Scientist: The target is an Armadillo repeat-containing protein from Pentapetalae, possibly a single domain of it: MIFTNEQRQQERTGKYGSPRFQYLQELVTQFQNTTDEETKERILANLANFAYDPYNYNFLRQLNVLELFLDCMTEPNEKLVEFGVGGICNCCADQANVAIVSKFGGIPLIIQCLSSPVRNTVNYALGALYYICNEFNKEEILKPEVVDTIKRYAAAEEVSASFSNLAKAFLDKHLSKN

The starting minibinder is: SREKIINMFYEYISDLTEAEPEDIAEIRDEVLEELEEEGASDAIKELAVEVYEYIAGGEYAPNPIFELAQILDEEE

Predicted structure:
Amino acid sequence: MIFTNEQRQQERTGKYGSPRFQYLQELVTQFQNTTDEETKERILANLANFAYDPYNYNFLRQLNVLELFLDCMTEPNEKLVEFGVGGICNCCADQANVAIVSKFGGIPLIIQCLSSPVRNTVNYALGALYYICNEFNKEEILKPEVVDTIKRYAAAEEVSASFSNLAKAFLDKHLSKN
Amino acid sequence: SREKIINMFYEYISDLTEAEPEDIAEIRDEVLEELEEEGASDAIKELAVEVYEYIAGGEYAPNPIFELAQILDEEE
Repeated sequence: MIFTNEQRQQERTGKYGSPRFQYLQELVTQFQNTTDEETKERILANLANFAYDPYNYNFLRQLNVLELFLDCMTEPNEKLVEFGVGGICNCCADQANVAIVSKFGGIPLIIQCLSSPVRNTVNYALGALYYICNEFNKEEILKPEVVDTIKRYAAAEEVSASFSNLAKAFLDKHLSKN
Repeated sequence: SREKIINMFYEYISDLTEAEPEDIAEIRDEVLEELEEEGASDAIKELAVEVYEYIAGGEYAPNPIFELAQILDEEE
């Protein structure tokens, strides 16, 4: 099981160094080549699910998937917006990814998602801000209107325990000291 | 262990995402058994079921690593 022959190991480390990179590249190519909205939604959801695993972070950067997620957040299709900000949220624990998100203007887009009528989109936006907010960008994020919005979500546990918990975690980490 | 449970969720989400629809219930059941053996709380096992339900429905799973970390922080 763990003892693979030399040929099988070489197949796994082919031209791109891993089968995962090739798989992700295929998903990106399919997304770019389709006009079918349901197909776009399925592919983007799959890309976002792979964004959880730190093993994939460098592959996602090489394939410009973070930019793809950000582009989807400006779409009229609410599912693409949801999955785009979800993908960003999944990989924002990595500082190289945060730098890319900031470089491509992602912080205002994530803040805008806090106003979404879609609960998952709000959850992902809160999670992304939790990881992204730091000493270098907090003035951009911690504007009074943004903080007020997050406080309202924190108080709204009857509406959604999920985004209420995320909002409370944000306030505890970034506004509460000791 | 906290690190082991977090790594279990990374693997779980990847496995659910790559698997054929007929296989994902088995993946869920296996991770629930492993979580039980690690002494994971009911809240953590409920989160694993929630992740399964999103992916089985053809949806994207909400950021469960963040929620998992919150549960683990509260339980220490």

Colleague: All structures and binding effects discussed here are computed, not measured.

Scientist: The first step is Y60I/P64A. How does it fare?

Colleague: It brings a predicted gain and becomes the best design so far. In the binder's loop, Tyr60 makes hydrogen bonds to the target's Gly86 and Asn90. Ile60 gives these up but keeps nonpolar contact with Ala45, Ala48, Phe83 and Tyr124. In binder helix 4, Ala64 adds a backbone hydrogen bond to the target's Tyr52, plausibly because alanine has the amide hydrogen that proline lacks. Either replacement could be responsible.

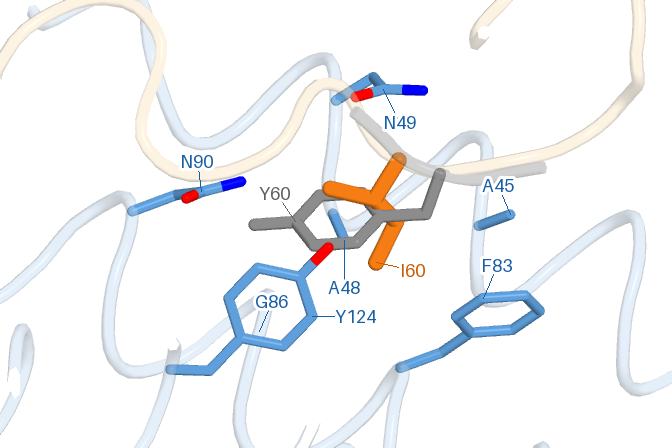
Y60I is shown near the target's Ala45, Ala48, Phe83 and Tyr124, with the old side chain gray, the new one orange and target residues blue. Dashes in these pictures mark polar contacts in a single prediction; a bond that most other predictions lack is treated as absent in the text.

Scientist: What about Y12L/E30M/F66I?

Colleague: That ranks lower. Phe66, in binder helix 4, lies against the target's Tyr130, Asn165, Leu166 and Ala169, whereas Ile66 reaches only Tyr131. Losing the broad ring is a plausible cause, though it isn't isolated. Binder positions 12 and 30, in helices 1 and 2, have little or no target contact.

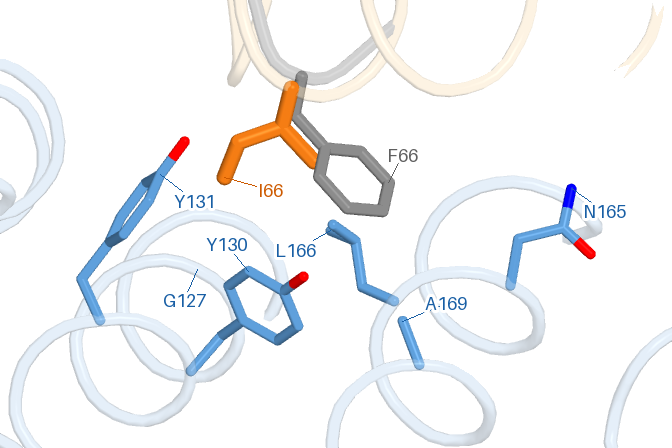
F66I is shown with the target's Tyr130, Tyr131, Asn165, Leu166 and Ala169.

Scientist: And Y10F/E34W/A61N?

Colleague: The modelled interface deteriorates. In binder helix 1, Phe10 keeps the tyrosine's contacts with the target's Tyr52, Asp53 and Pro54, and position 34 in helix 2 stays out of contact. Binder Ala61 makes backbone hydrogen bonds to the target's Asn49 and Tyr52, but Asn61 keeps only the second. A salt bridge to the target's Arg12 also passes from binder Glu18 to Glu11. No single cause stands out.

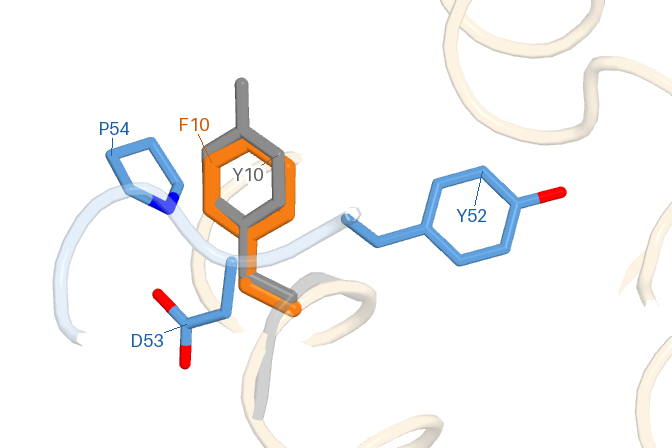
Y10F is shown beside the target's Tyr52, Asp53 and Pro54.

Scientist: What does G58E do alone?

Colleague: It ranks about level and isn't kept. Gly58, in the binder's loop, only grazes the target's Ala45 and Phe83. Glu58 rests against the target's Arg42, while binder Glu18 loses its bridge to Arg12. Placing an acid near an arginine brings no net predicted benefit here.

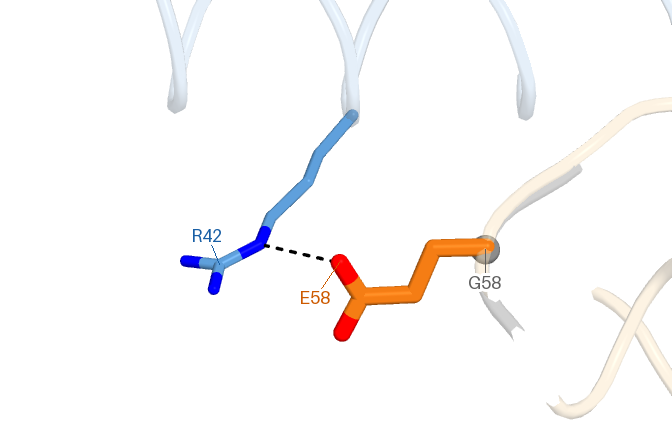
G58E is shown with the target's Arg42.

Scientist: How about N63D, in the same loop?

Colleague: It comes out behind in the prediction. Both residues make a backbone hydrogen bond to the target's Tyr52, and binder Glu59 even gains contact with Phe83, so the contacts don't explain it. One possibility is that a charged carboxylate is costlier to shield from water than a neutral amide.

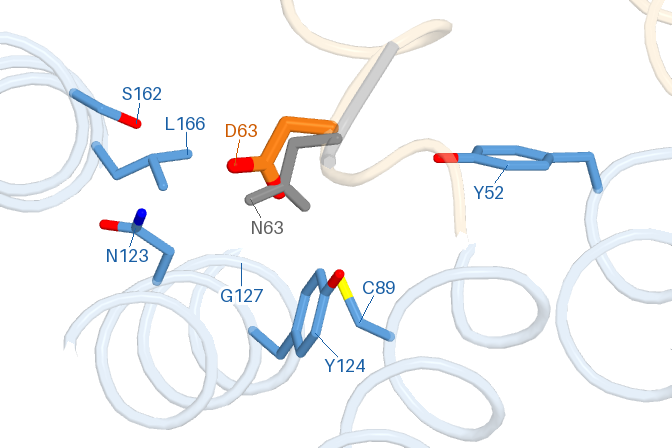
N63D is shown among the target's Tyr52, Asn123, Tyr124 and Ser162.

Scientist: What happens with E11Y/F66V/E67A?

Colleague: The result is a predicted loss. Tyr11, in binder helix 1, gains contact with the target's Thr4 and a hydrogen bond to Arg8. In helix 4, Val66 keeps the target's Tyr130 and Leu166 and adds Tyr131, but lets go of Asn165 and Ala169. Ala67 cannot make the glutamate's hydrogen bond to the target's Ser162. Shrinking position 66 again accompanies a loss, though the other replacements may contribute.

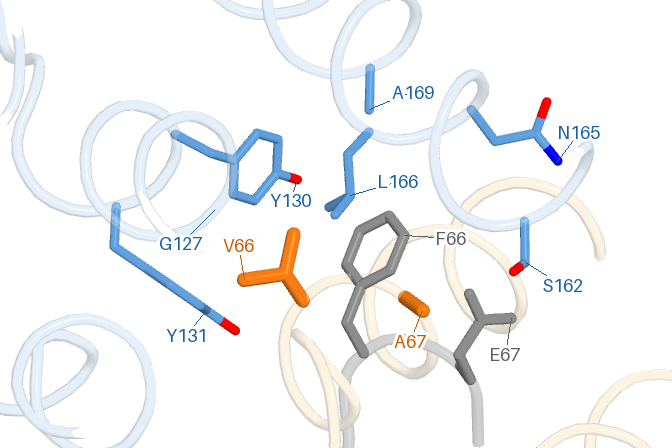
F66V/E67A is shown with the target's Tyr130, Tyr131, Ser162, Asn165, Leu166 and Ala169.

Scientist: And E30N/V31A/A61S?

Colleague: The prediction is essentially unchanged, so the best design so far stands. Positions 30 and 31, in binder helix 2, lose only faint contacts with the target's N-terminus. Ser61, like Asn61, keeps the backbone hydrogen bond to the target's Tyr52 and drops the one to Asn49. Losing that bond therefore seems insufficient to explain the earlier result.

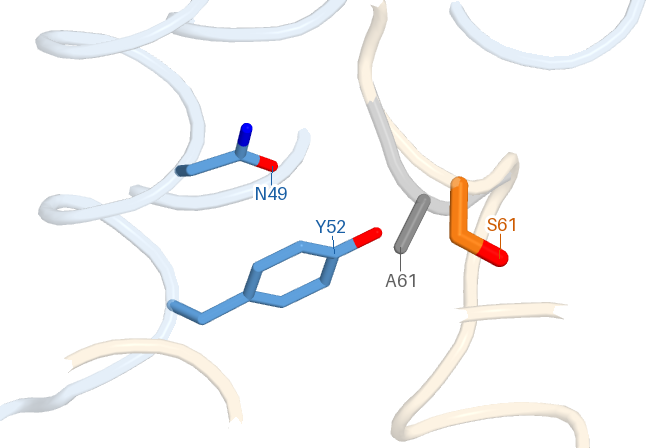
A61S is shown beside the target's Asn49 and Tyr52.

Scientist: Where does A19S/I60F/A61K land?

Colleague: Lower in the ranking. Binder Phe60 keeps the isoleucine's partners and adds the target's Asn49, Tyr52 and Gly86. However, Lys61 loses the bond to Asn49, and binder Phe66 loses the target's Ala169. Loop position 19 makes no lasting contact either way. The bulkier pair may fit the loop poorly, but I can't separate their effects. Touching more residues doesn't guarantee a better prediction.

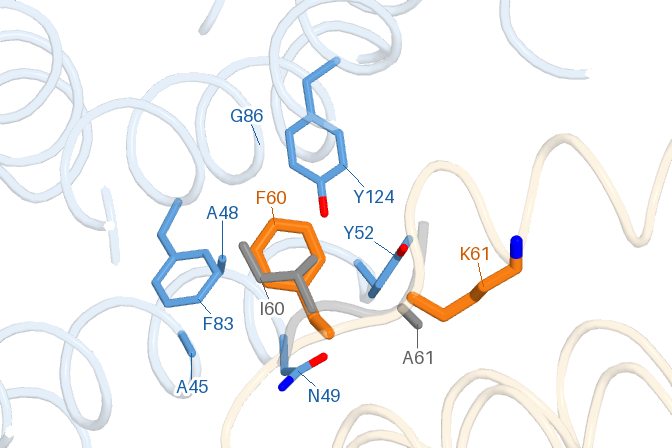
I60F/A61K is shown with the target's Ala45, Ala48, Asn49, Tyr52, Phe83 and Tyr124.

Scientist: What of N7I/T17N/P62Q?

Colleague: This one falls behind in the prediction. In binder helix 1, Ile7 picks up the target's Phe3. Thr17 nestles against the target's Asn46, Asn49 and Phe50, and Asn17 loses the first of these. In the loop, Gln62 meets the target's Tyr124 as proline does, while binder Phe66 slips off Ala169. A poorer fit at 17 is one candidate among several.

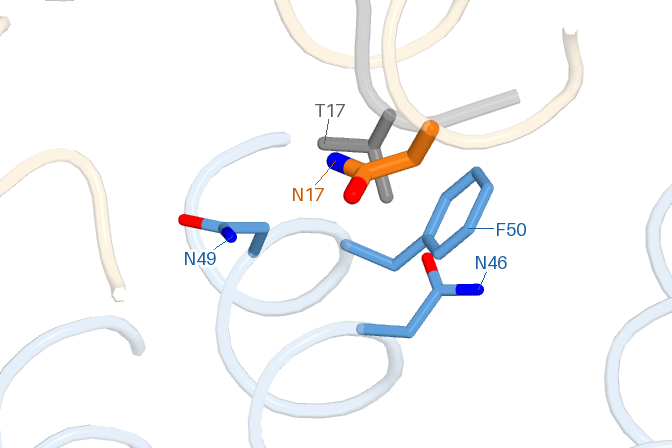
T17N is shown with the target's Asn46, Asn49 and Phe50.

Scientist: E18K reverses a charge. What follows?

Colleague: The modelled interface holds about steady, and the replacement isn't kept. Glu18, in binder helix 1, forms salt bridges with the target's Arg12 and Arg20. Lys18 loses both but still lies against Tyr23 and Phe50. Those bridges apparently add little, perhaps because water competes for the charges.

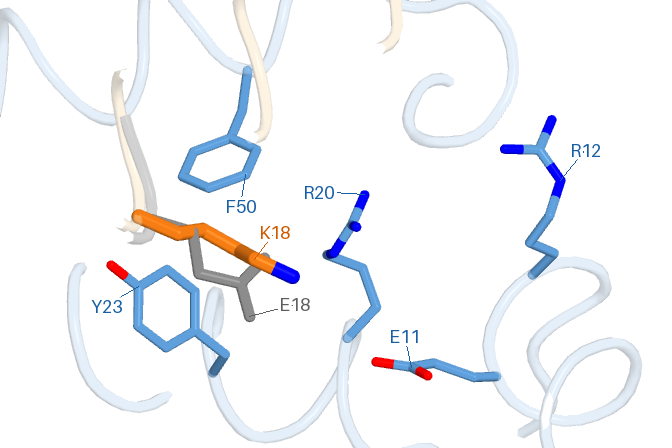
E18K is shown with the target's Arg12, Arg20, Tyr23 and Phe50.

Scientist: And M8Q/A19E/I27L?

Colleague: There is neither a predicted gain nor a loss, so these aren't carried forward. Binder positions 8 and 19, in helix 1 and the following loop, stay clear of the target. In helix 2, Leu27 loses a faint contact with the target's Arg8. Binder Glu18 loses its Arg12 bridge, again with no evident cost.

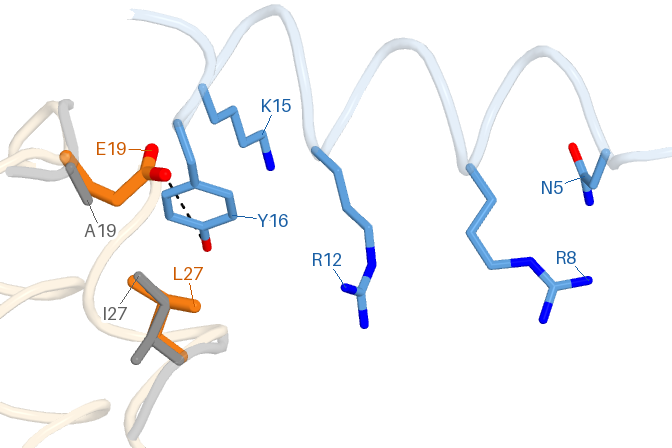
A19E/I27L is shown with the target's Arg8, Arg12, Lys15 and Tyr16.

Scientist: How does Y10R/S14D/D15E do, all in helix 1?

Colleague: It gives a large predicted gain and becomes the best design so far. Binder Ser14 touches only the target's Phe50. Asp14 keeps that contact and adds a salt bridge to Arg20 and a hydrogen bond to Asn56, though it sits near the like-charged Asp53. Binder Arg10 loses the target's Tyr52 but stays against Asp53 and Pro54, where its positive charge may ease that repulsion. Position 15 remains marginal. The polar network is an appealing explanation, but no replacement is tested alone.

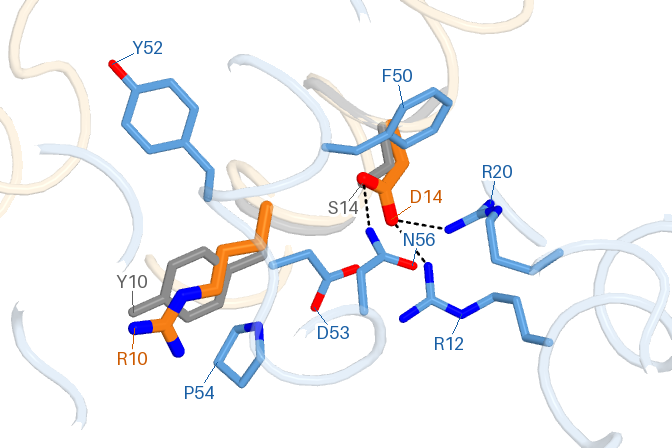
Y10R/S14D is shown with the target's Arg20, Phe50, Tyr52, Asp53, Pro54 and Asn56.

Scientist: What about F66G by itself?

Colleague: The modelled interface deteriorates sharply. Binder Phe66 covers the target's Tyr130, Leu166 and Ala169, and with glycine the binder can't be placed reliably, so there are no new contacts to describe. Glycine removes the nonpolar side chain and may also loosen helix 4. Together with the isoleucine and valine steps, this suggests that the position needs substantial bulk.

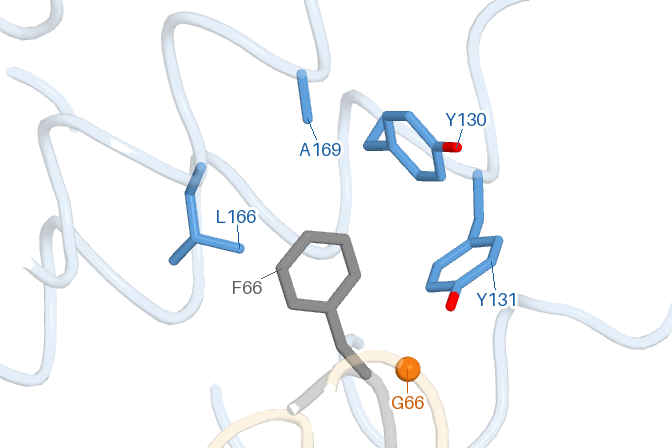
F66G is shown with the target's Tyr130, Tyr131, Leu166 and Ala169.

Scientist: And E20P/I27V/E67T?

Colleague: It ranks higher, and all three are carried forward. Binder Glu20, in the loop after helix 1, has no lasting target contact, whereas Pro20 rests against the target's Tyr16. Val27 in helix 2 brushes the same tyrosine, and Thr67 in helix 4 gives up a by now faint contact with the target's Ser162. Proline often pairs well with aromatic rings and can stiffen a loop, but its share of the gain is uncertain.

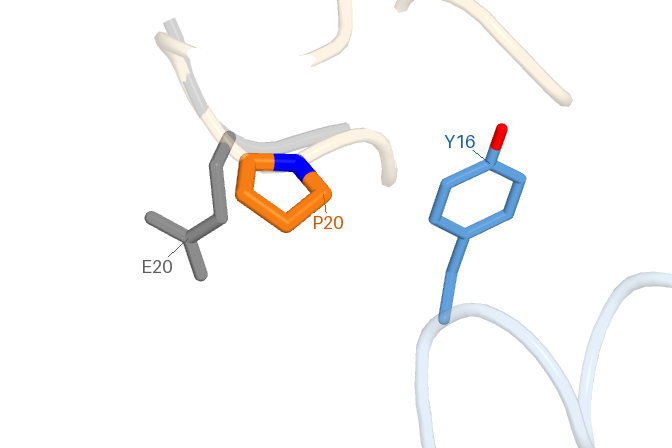
E20P is shown beside the target's Tyr16.

Scientist: What does T17L do?

Colleague: It comes out far behind in the prediction. Binder Leu17 keeps the target's Asn49 and Phe50 but loses Asn46, just as Asn17 does. Contacts shift along helix 1 too: Arg10 leaves the target's Asp53 and Pro54, Ile13 leaves Asn49, and Arg10 and Asp14 form hydrogen bonds to Tyr52. I infer that this spot suits a compact side chain, and that leucine pushes the helix out of position.

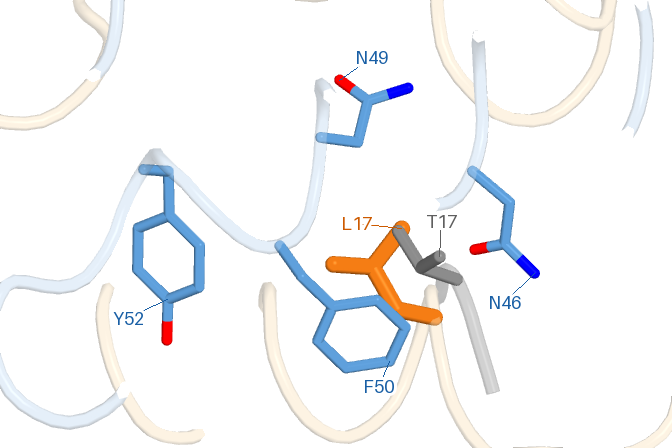
T17L is shown with the target's Asn46, Asn49, Phe50 and Tyr52.

Scientist: And P62L?

Colleague: The modelled interface improves, and the replacement is kept. In the binder's loop, Pro62 touches the target's Tyr124, while Leu62 reaches Asn123 as well. Neighbouring binder Asn63 gains hydrogen bonds to the target's Asn123 and Ser162. Leucine's nonpolar reach and freer backbone may let the loop settle closer. Glutamine also frees the backbone but shows no such contacts in its combined step, so removing proline may not be enough.

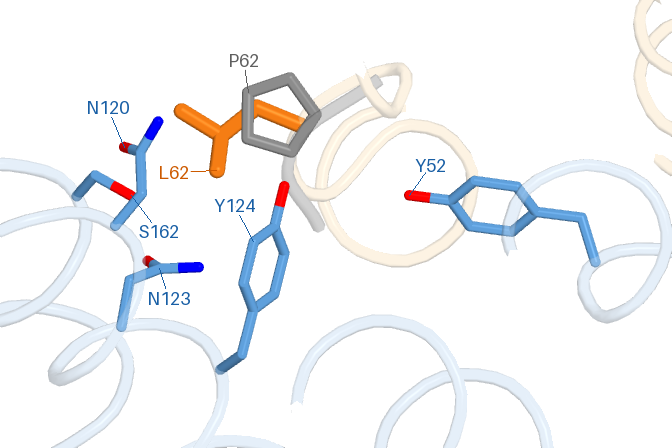
P62L is shown with the target's Tyr52, Asn123, Tyr124 and Ser162.

Scientist: Which design is best overall?

Colleague: The one carrying Y10R/S14D/D15E/E20P/I27V/Y60I/P62L/P64A/E67T. It ranks far higher than the start, with a confidently predicted interface: SREKIINMFREYIDELTEAPPEDIAEVRDEVLEELEEEGASDAIKELAVEVYEYIAGGEIALNAIFTLAQILDEEE

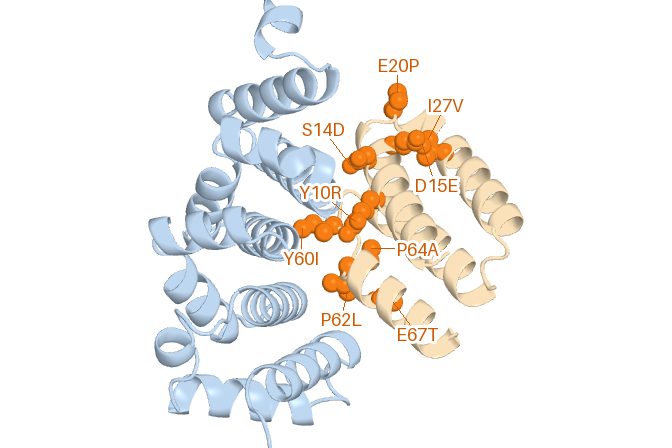
The final complex is shown with the target pale blue, the binder pale orange and the side chains that differ from the start as orange spheres.

Scientist: So what does this target want from a binder?

Colleague: The predictions favor a large nonpolar side chain, here phenylalanine, at binder position 66 against the target's Leu166, and a compact threonine at 17 against Asn46, Asn49 and Phe50. In the loop they favor leucine at 62 by the target's Tyr124, and neutral asparagine at 63 for hydrogen bonds to Asn123 and Ser162. The target's Tyr52 is a hub, bonding to the binder's backbone at 61, 63 and 64 and touching Ile13 and Ile65.

Other preferences rest on combined replacements: Ile60 on the target's nonpolar patch around Phe83, Ala64 beside Tyr52, Arg10 with Asp14 facing Asp53, Arg20 and Asn56, and Pro20 against Tyr16.

The predictions argue against shrinking binder position 66, putting leucine at 17 or placing aspartate at 63. The charge at 18 and an added acid at 58 appear to matter little.